Researcher: The target is a bacterial response regulator, possibly just one domain of it: MHLTIEKENLVVKRGDEVINLTKREYELLLTLMENINVVLARDVLLNKVWGYESEVETNVVDVYIRYLRNKIDRPGEKSYIQTVRGTGYVIRS

The starting binder is a nanobody: QVQLQESGGGLVQAGGSLRLSCAASGNVSSIRLVGWYRQAPGKERELVASILNGLIISYADSVKGRFTISRDNAKNTVYLQMNSLKPEDTAVYYCAAGVRNISSSRTSRPSTYDYWGQGTQVTVSS

Here is the predicted structure of the unmutated complex.
Amino acid sequence: MHLTIEKENLVVKRGDEVINLTKREYELLLTLMENINVVLARDVLLNKVWGYESEVETNVVDVYIRYLRNKIDRPGEKSYIQTVRGTGYVIRS
Amino acid sequence: QVQLQESGGGLVQAGGSLRLSCAASGNVSSIRLVGWYRQAPGKERELVASILNGLIISYADSVKGRFTISRDNAKNTVYLQMNSLKPEDTAVYYCAAGVRNISSSRTSRPSTYDYWGQGTQVTVSS
């Protein structure tokens, strides 16, 4: 079952199911989808989603990845978002 | 090099449906963006729908809720399902593909698309 975004409505779908995300969760997911198959480091994701001048705690990206996984992943199936230990996060095709 | 072949156009009465197909050949693994454009006589070409990385979908306001873009990876084919057709949907419909990495904010620009099909006529009669 494919995960998709309809950009103009800020709608995230898994098959026919609409998944409600906060603005920050949506922006994080969109960033990963725009960079499919590219492992993005936490500091890169922080800059792209929270801004490059952010003084935010570096672990905020990990927290939001968990929020995303809790909303978009199906039980018993591999997550749409892969962790690459020591490097960052990726959505692979 | 990518080649695109549209099919599925034709004549249909208002309220009817058509499904357009865009079959891709050649270096299909390079395709990142597929868009459907349309051009009515005397008008500029306009983006109808696009799909980026198979994941990020955008529609023109005039077709939202009526048209659906989808992709079948096994067939290297992108579809445009057109429901509740209106006479103002009458146009030549073009499939276009982009092979460069791009932001989802740039999917409506024709210059973003590197390859174009020859077009298929859709005519909606009242």

Where do they meet?

Modeller: The structures and binding outcomes here are all computed predictions, not measurements. Numbering runs sequentially along each chain, without an antibody scheme. The binder's CDR2 pairs with the target strand around Ile5 and covers helical Leu30 and Met33. CDR3 reaches target Lys7 and Glu34.

Researcher: In CDR2, Ile57 rests against target Thr4 and Glu6 and makes backbone hydrogen bonds with Ile5 and Lys7. Does I57L loosen the binder's hold?

Modeller: Yes, the predicted hold is greatly reduced, and no reliable pose emerges. Leucine moves the side-chain branch away from the backbone, which may suit strand pairing less well.

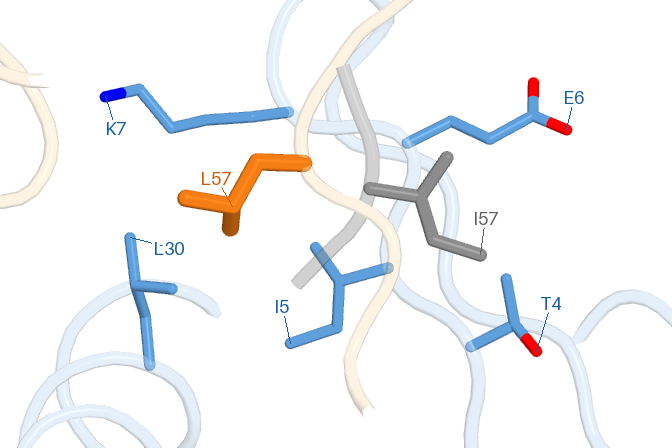
I57L with target Thr4, Ile5, Glu6 and Lys7, showing the old side chain in gray, the new in orange and the target in blue. Each close-up shows one of several predicted models, with close polar atoms joined by dashes; the text follows the consensus of the predictions, so the two can differ.

Researcher: Binder Ile56 touches target Lys7, Leu30, Met33 and Glu34. In CDR3, Ser104 hydrogen-bonds to target Lys7 and Glu34, while Ser105 grazes that lysine. Does binding survive I56L, I57V, S104K and S105R intact?

Modeller: No, predicted binding weakens sharply, leaving the placement uncertain. Two positive charges near target Lys7 could be repelled, but no single change can be blamed.

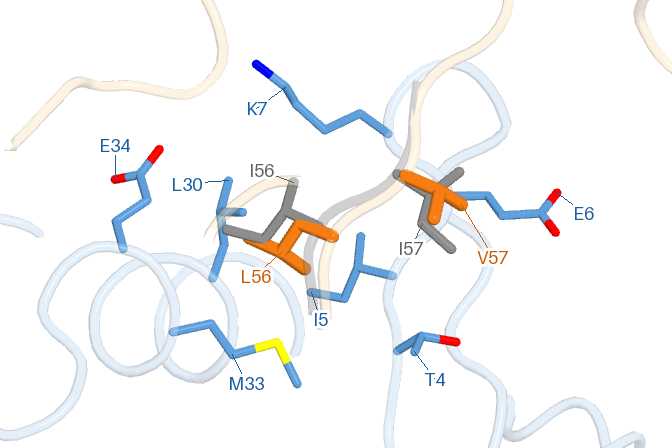
I56L and I57V overlaid on the template's pose, with target Thr4, Lys7, Leu30 and Met33.

Researcher: In CDR2, Asn53 bonds to the target backbone at Met33 and Glu34 and touches Ile36. The backbone of binder Tyr59 bonds to target Glu8. Describe the predicted affinity after N53D and Y59D.

Modeller: Predicted affinity falls steeply, with no dependable pose. The added acids may be unwelcome near target Glu34 and Glu8.

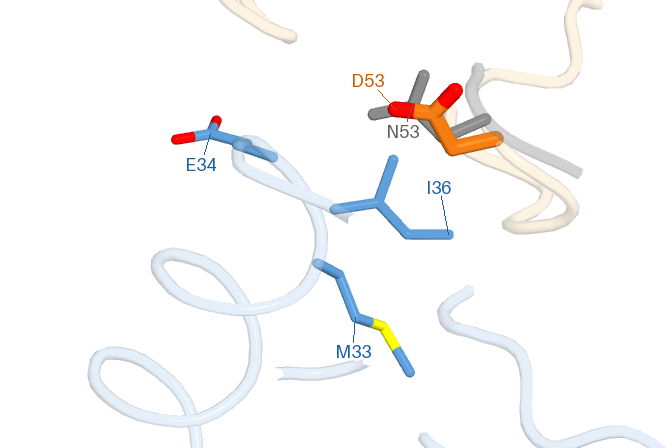
N53D overlaid on the template's pose, with target Met33, Glu34 and Ile36.

Researcher: In CDR3, Val99 has no lasting contact and Ser103 only brushes target Glu34. Do V99I and S103P reduce the hold?

Modeller: No, the predicted hold is about the same, and the template stays. Neither position gains a contact, which probably explains the tolerance, though binder Ile57 loses touch with target Glu6.

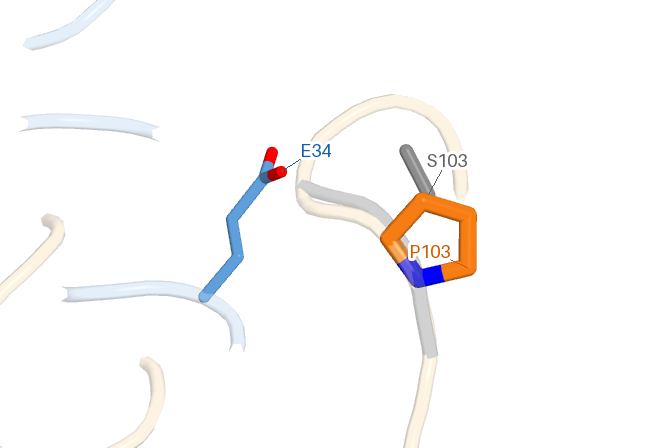
S103P with target Glu34.

Researcher: Asn101 in CDR3 also lacks a steady partner, and binder Ser105 just skims target Lys7. Does binding survive N101Q and S105D?

Modeller: Yes, and it is predicted to improve, so this mutant becomes the template. Binder Gln101 hydrogen-bonds to target Asn35 and the Glu34 backbone, while binder Asp105 forms a salt bridge with target Lys7. Longer reach and complementary charge may both help, although the Glu6 contact is again lost.

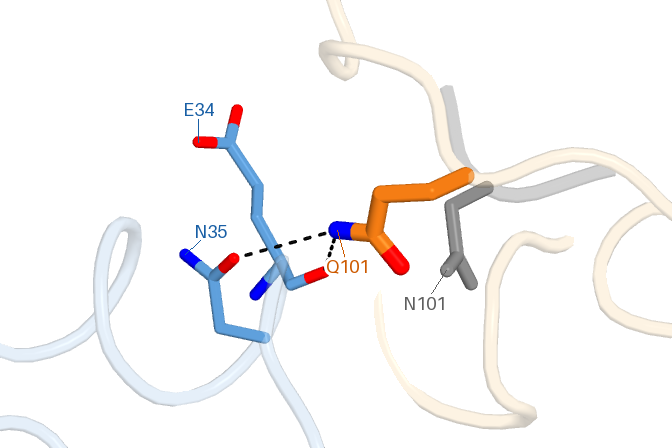
N101Q with target Glu34 and Asn35.

Researcher: Leu55 in CDR2 pairs with the backbone of target Ile5 and leans on Met33. Binder Ser104 links target Lys7 and Glu34. What happens to affinity with L55F and S104F?

Modeller: Predicted affinity drops a long way, and the binder has no clear placement. Either ring may be too bulky, and phenylalanine cannot replace serine's hydroxyl bonds.

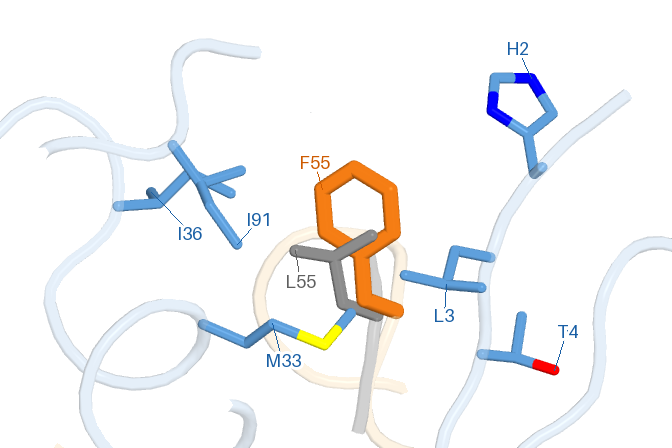
L55F with target Leu3, Met33, Ile36 and Ile91.

Researcher: Do L55Y, I56N, I57R and S104Y loosen the hold? They replace the binder residues along the target strand and over Leu30 and Met33, plus that linking serine.

Modeller: Yes, the modelled hold is far weaker, without a trustworthy pose. Polar asparagine on a hydrophobic patch is one possible cause, and crowding by the larger residues is another.

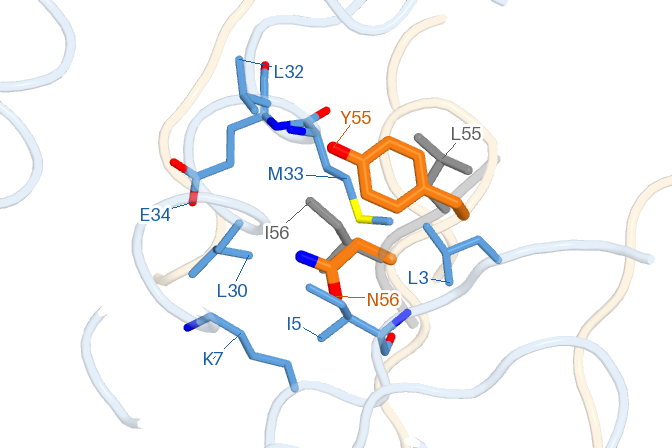
L55Y and I56N overlaid on the template's pose, with target Leu3, Ile5, Leu30 and Met33.

Researcher: Binder Leu55, Ile57 and Tyr59 bond through their backbones to target Ile5, Lys7 and Glu8, and binder Ser103 grazes target Glu34. Does binding withstand L55V, I57Y, Y59V and S103T?

Modeller: Yes, predicted binding improves, making this the new template. Those backbone bonds persist, binder Thr103 settles against target Glu34, and framework Lys64 trades contact with target Glu8 for a hydrogen bond to Asn9. Valine and tyrosine both suit strands, which may help, but the credit cannot be divided.

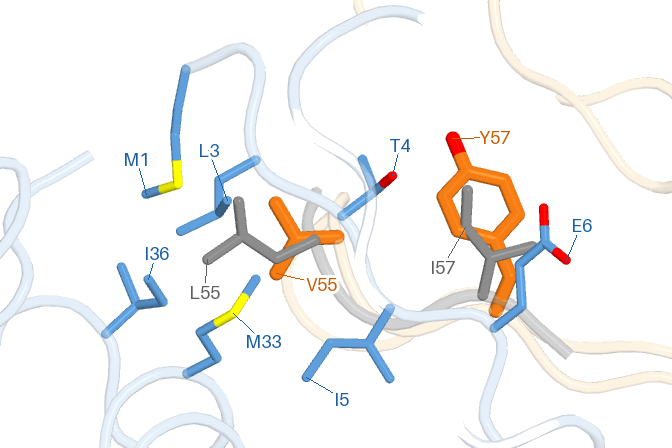
I57Y and L55V with target Met1, Thr4, Ile5 and Met33.

Researcher: Binder Tyr57 now lies against target Thr4 and pairs with Ile5 and Lys7. Describe the effect of Y57P on affinity.

Modeller: Predicted affinity falls sharply. The proline touches target Glu6 and keeps the Lys7 bond, but loses Thr4 and the Ile5 bond. It has no backbone amide hydrogen to donate, which probably breaks the pairing.

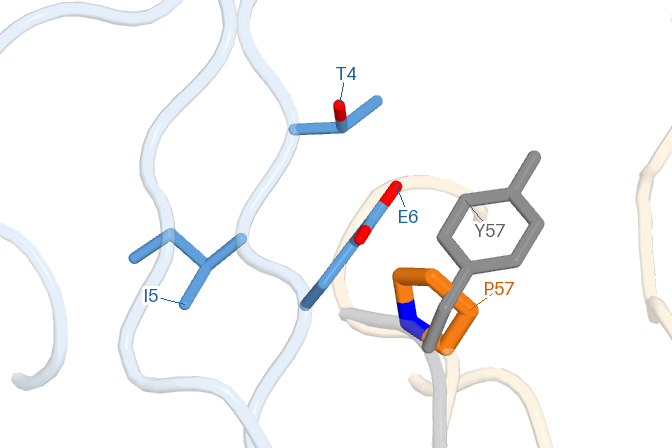
Y57P with target Thr4, Ile5 and Glu6.

Researcher: Binder Asn53, Ile56 and Ser104 all contact target Glu34. Is the hold reduced when N53Q, I56T and S104A accompany Y57P?

Modeller: Yes, the predicted hold is much poorer, with no convincing pose. Proline alone is already damaging, so this says little about the other changes.

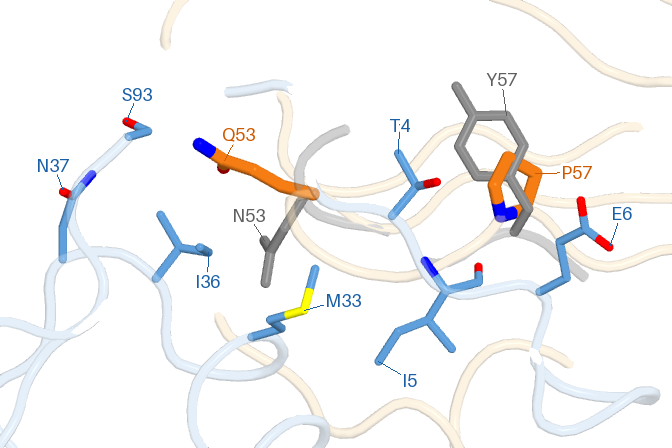
Y57P and N53Q overlaid on the template's pose, with target Thr4, Ile5, Met33 and Ile36.

Researcher: Binder Ser104 sits against target Lys7 and bonds to Glu34 through both side chain and backbone. Does binding survive S104D alone?

Modeller: No, predicted binding weakens severely. The aspartate has no steady contact, binder Gln101 loses its hydrogen bonds, and binder Lys64 shifts from target Asn9 to Glu8. Repulsion from target Glu34 plausibly pushes CDR3 away.

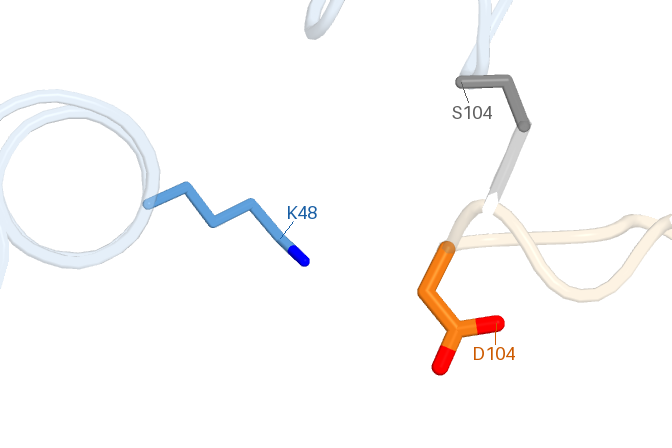
S104D with target Lys48, the template overlaid on the mutant's pose.

Researcher: In this template, CDR3 residues Ile102 and Asp105 only brush target Glu34 and Lys7, respectively. How does affinity respond to I102L and D105L?

Modeller: Predicted affinity falls heavily, and the pose is unresolved. Such light contacts do not explain that, though losing an acid near target Lys7 may contribute.

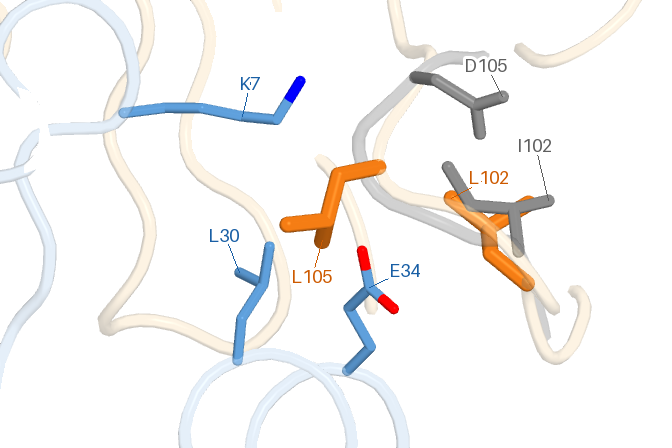
D105L and I102L overlaid on the template's pose, with target Lys7, Leu30 and Glu34.

Researcher: Arg106 in CDR3 makes no consistent contact with the target. Does R106E loosen the hold?

Modeller: No, the predicted hold becomes firmer, and the change joins the template. The glutamate has no steady partner either, but binder Asp105 regains its salt bridge to target Lys7, while binder Thr103 eases off target Glu34. The effect seems indirect, perhaps through loop shape or charge.

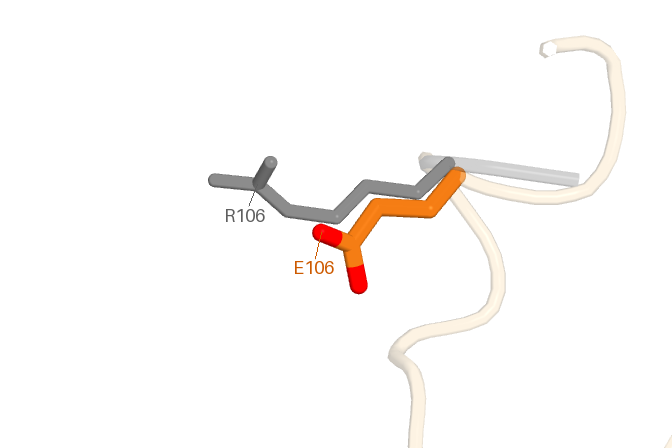
R106E, with no target residue near enough to draw.

Researcher: Ser58 in CDR2 hydrogen-bonds to target Glu8, and binder Thr103 now skims target Glu34. Does binding stay intact with S58G and T103S?

Modeller: No, it is predicted to be far weaker, with no settled pose. Earlier templates tolerate serine at 103, so glycine is the likelier cause: it removes a hydroxyl and may slacken the strand.

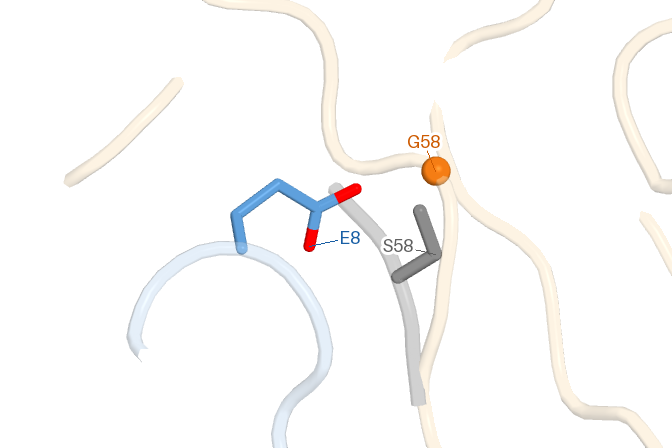
S58G overlaid on the template's pose, with target Glu8.

Researcher: Binder Ile56 covers target Leu30 and Met33, while binder Val59, Gln101 and Ser104 have hydrogen bonds to target Glu8, Asn35 and Glu34, respectively. Describe the affinity after I56V, V59S, Q101M and S104V.

Modeller: Predicted affinity is much lower, and no credible complex forms. Reduced hydrophobic coverage and the loss of polar side chains in CDR3 could both matter.

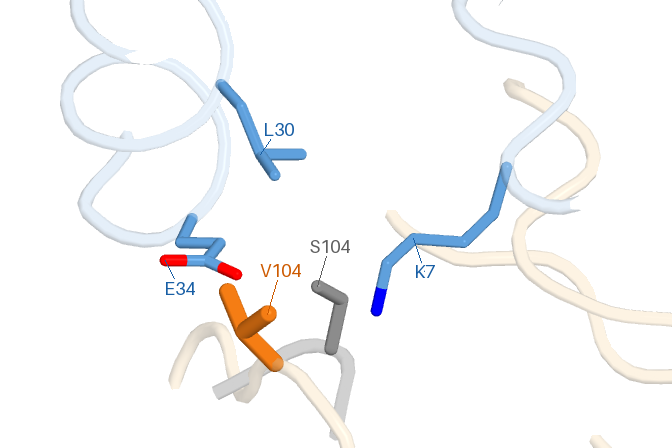
S104V overlaid on the template's pose, with target Lys7, Leu30 and Glu34.

Researcher: Y57I restores the starting residue where the binder's tyrosine meets target Thr4, Ile5 and Lys7. Does it reduce the hold?

Modeller: Yes, the predicted hold is greatly reduced, and the placement becomes unreliable. The contacts do not explain this, since isoleucine makes the same ones in earlier templates. The preference may depend on the changes adopted since.

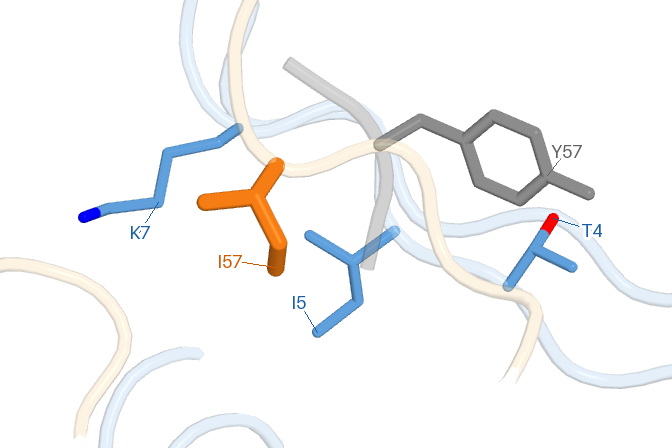
Y57I overlaid on the template's pose, with target Thr4, Ile5 and Lys7.

Researcher: Arg32 in CDR1 grazes target Ile36. Binder Asn53 and Gln101 bond around target Glu34, and binder Tyr57 pairs with the strand. Does binding survive R32K, N53R, Y57H and Q101K?

Modeller: No, predicted binding deteriorates badly, leaving no firm pose. Long, positive side chains may fail to reproduce the amides' hydrogen bonds, though no change is isolated.

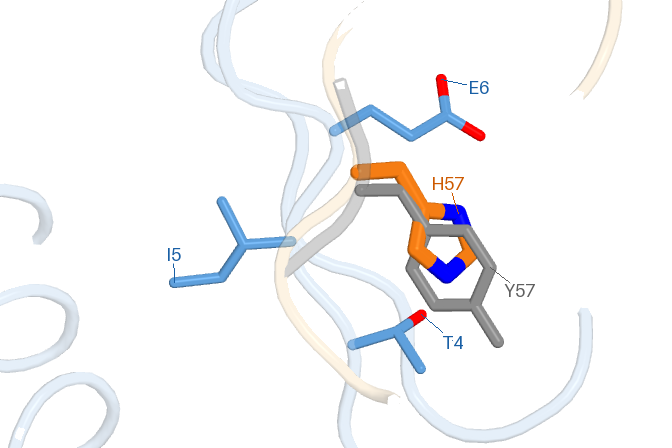
Y57H with target Thr4, Ile5 and Glu6.

Researcher: Binder Thr103 lightly touches target Glu34, and binder Asp105 bridges to target Lys7. What do T103R and D105Y do to affinity?

Modeller: Predicted affinity falls. The arginine gains a salt bridge with target Glu34 but approaches the target's positive Lys48. The tyrosine hardly reaches target Lys7, and binder Ser104 loses that lysine too. These costs apparently outweigh the new bridge.

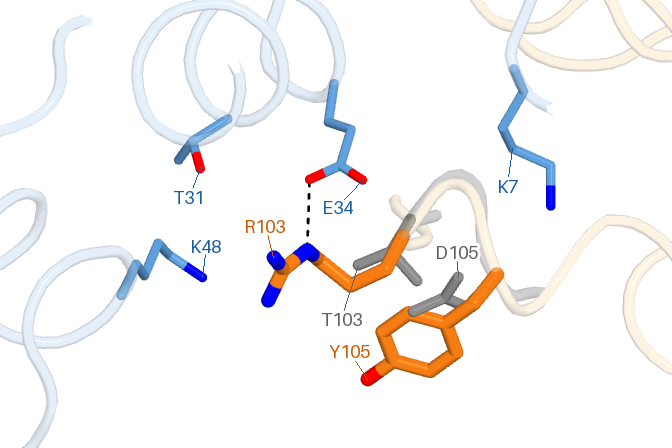
T103R and D105Y with target Lys7, Thr31, Glu34 and Lys48.

Researcher: Which design comes out best?

Modeller: The template carrying L55V, I57Y, Y59V, N101Q, S103T, S105D and R106E has a confidently modelled interface and is predicted to bind far better than the start: QVQLQESGGGLVQAGGSLRLSCAASGNVSSIRLVGWYRQAPGKERELVASILNGVIYSVADSVKGRFTISRDNAKNTVYLQMNSLKPEDTAVYYCAAGVRQITSDETSRPSTYDYWGQGTQVTVSS

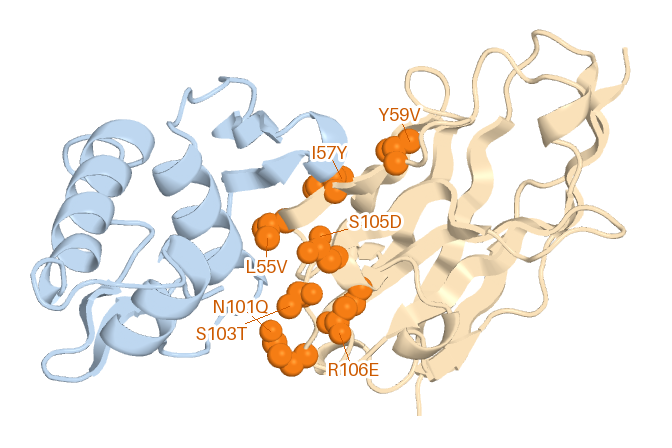
The final complex, with the target pale blue, the binder pale orange and the changed side chains as orange spheres.

Researcher: What does this target want from a binder?

Modeller: The predictions favor a CDR2 backbone bonded to target Ile5, Lys7 and Glu8, with binder Val55, Tyr57 and Val59 as the best combination seen. They favor keeping hydrophobic Ile56 over target Leu30 and Met33, and the binder's Asn53 amide and Ser58 hydroxyl for hydrogen bonds, although that evidence comes from grouped changes.

In CDR3, they favor Gln101 reaching target Asn35, a small, neutral Ser104 between target Lys7 and Glu34, and acids at 105 and 106, the former pairing with that lysine. They argue against proline at 57, aspartate at 104 and probably bulky residues there too. Even leucine for isoleucine can be costly at 57, so a side chain accepted in one template needs checking again in another.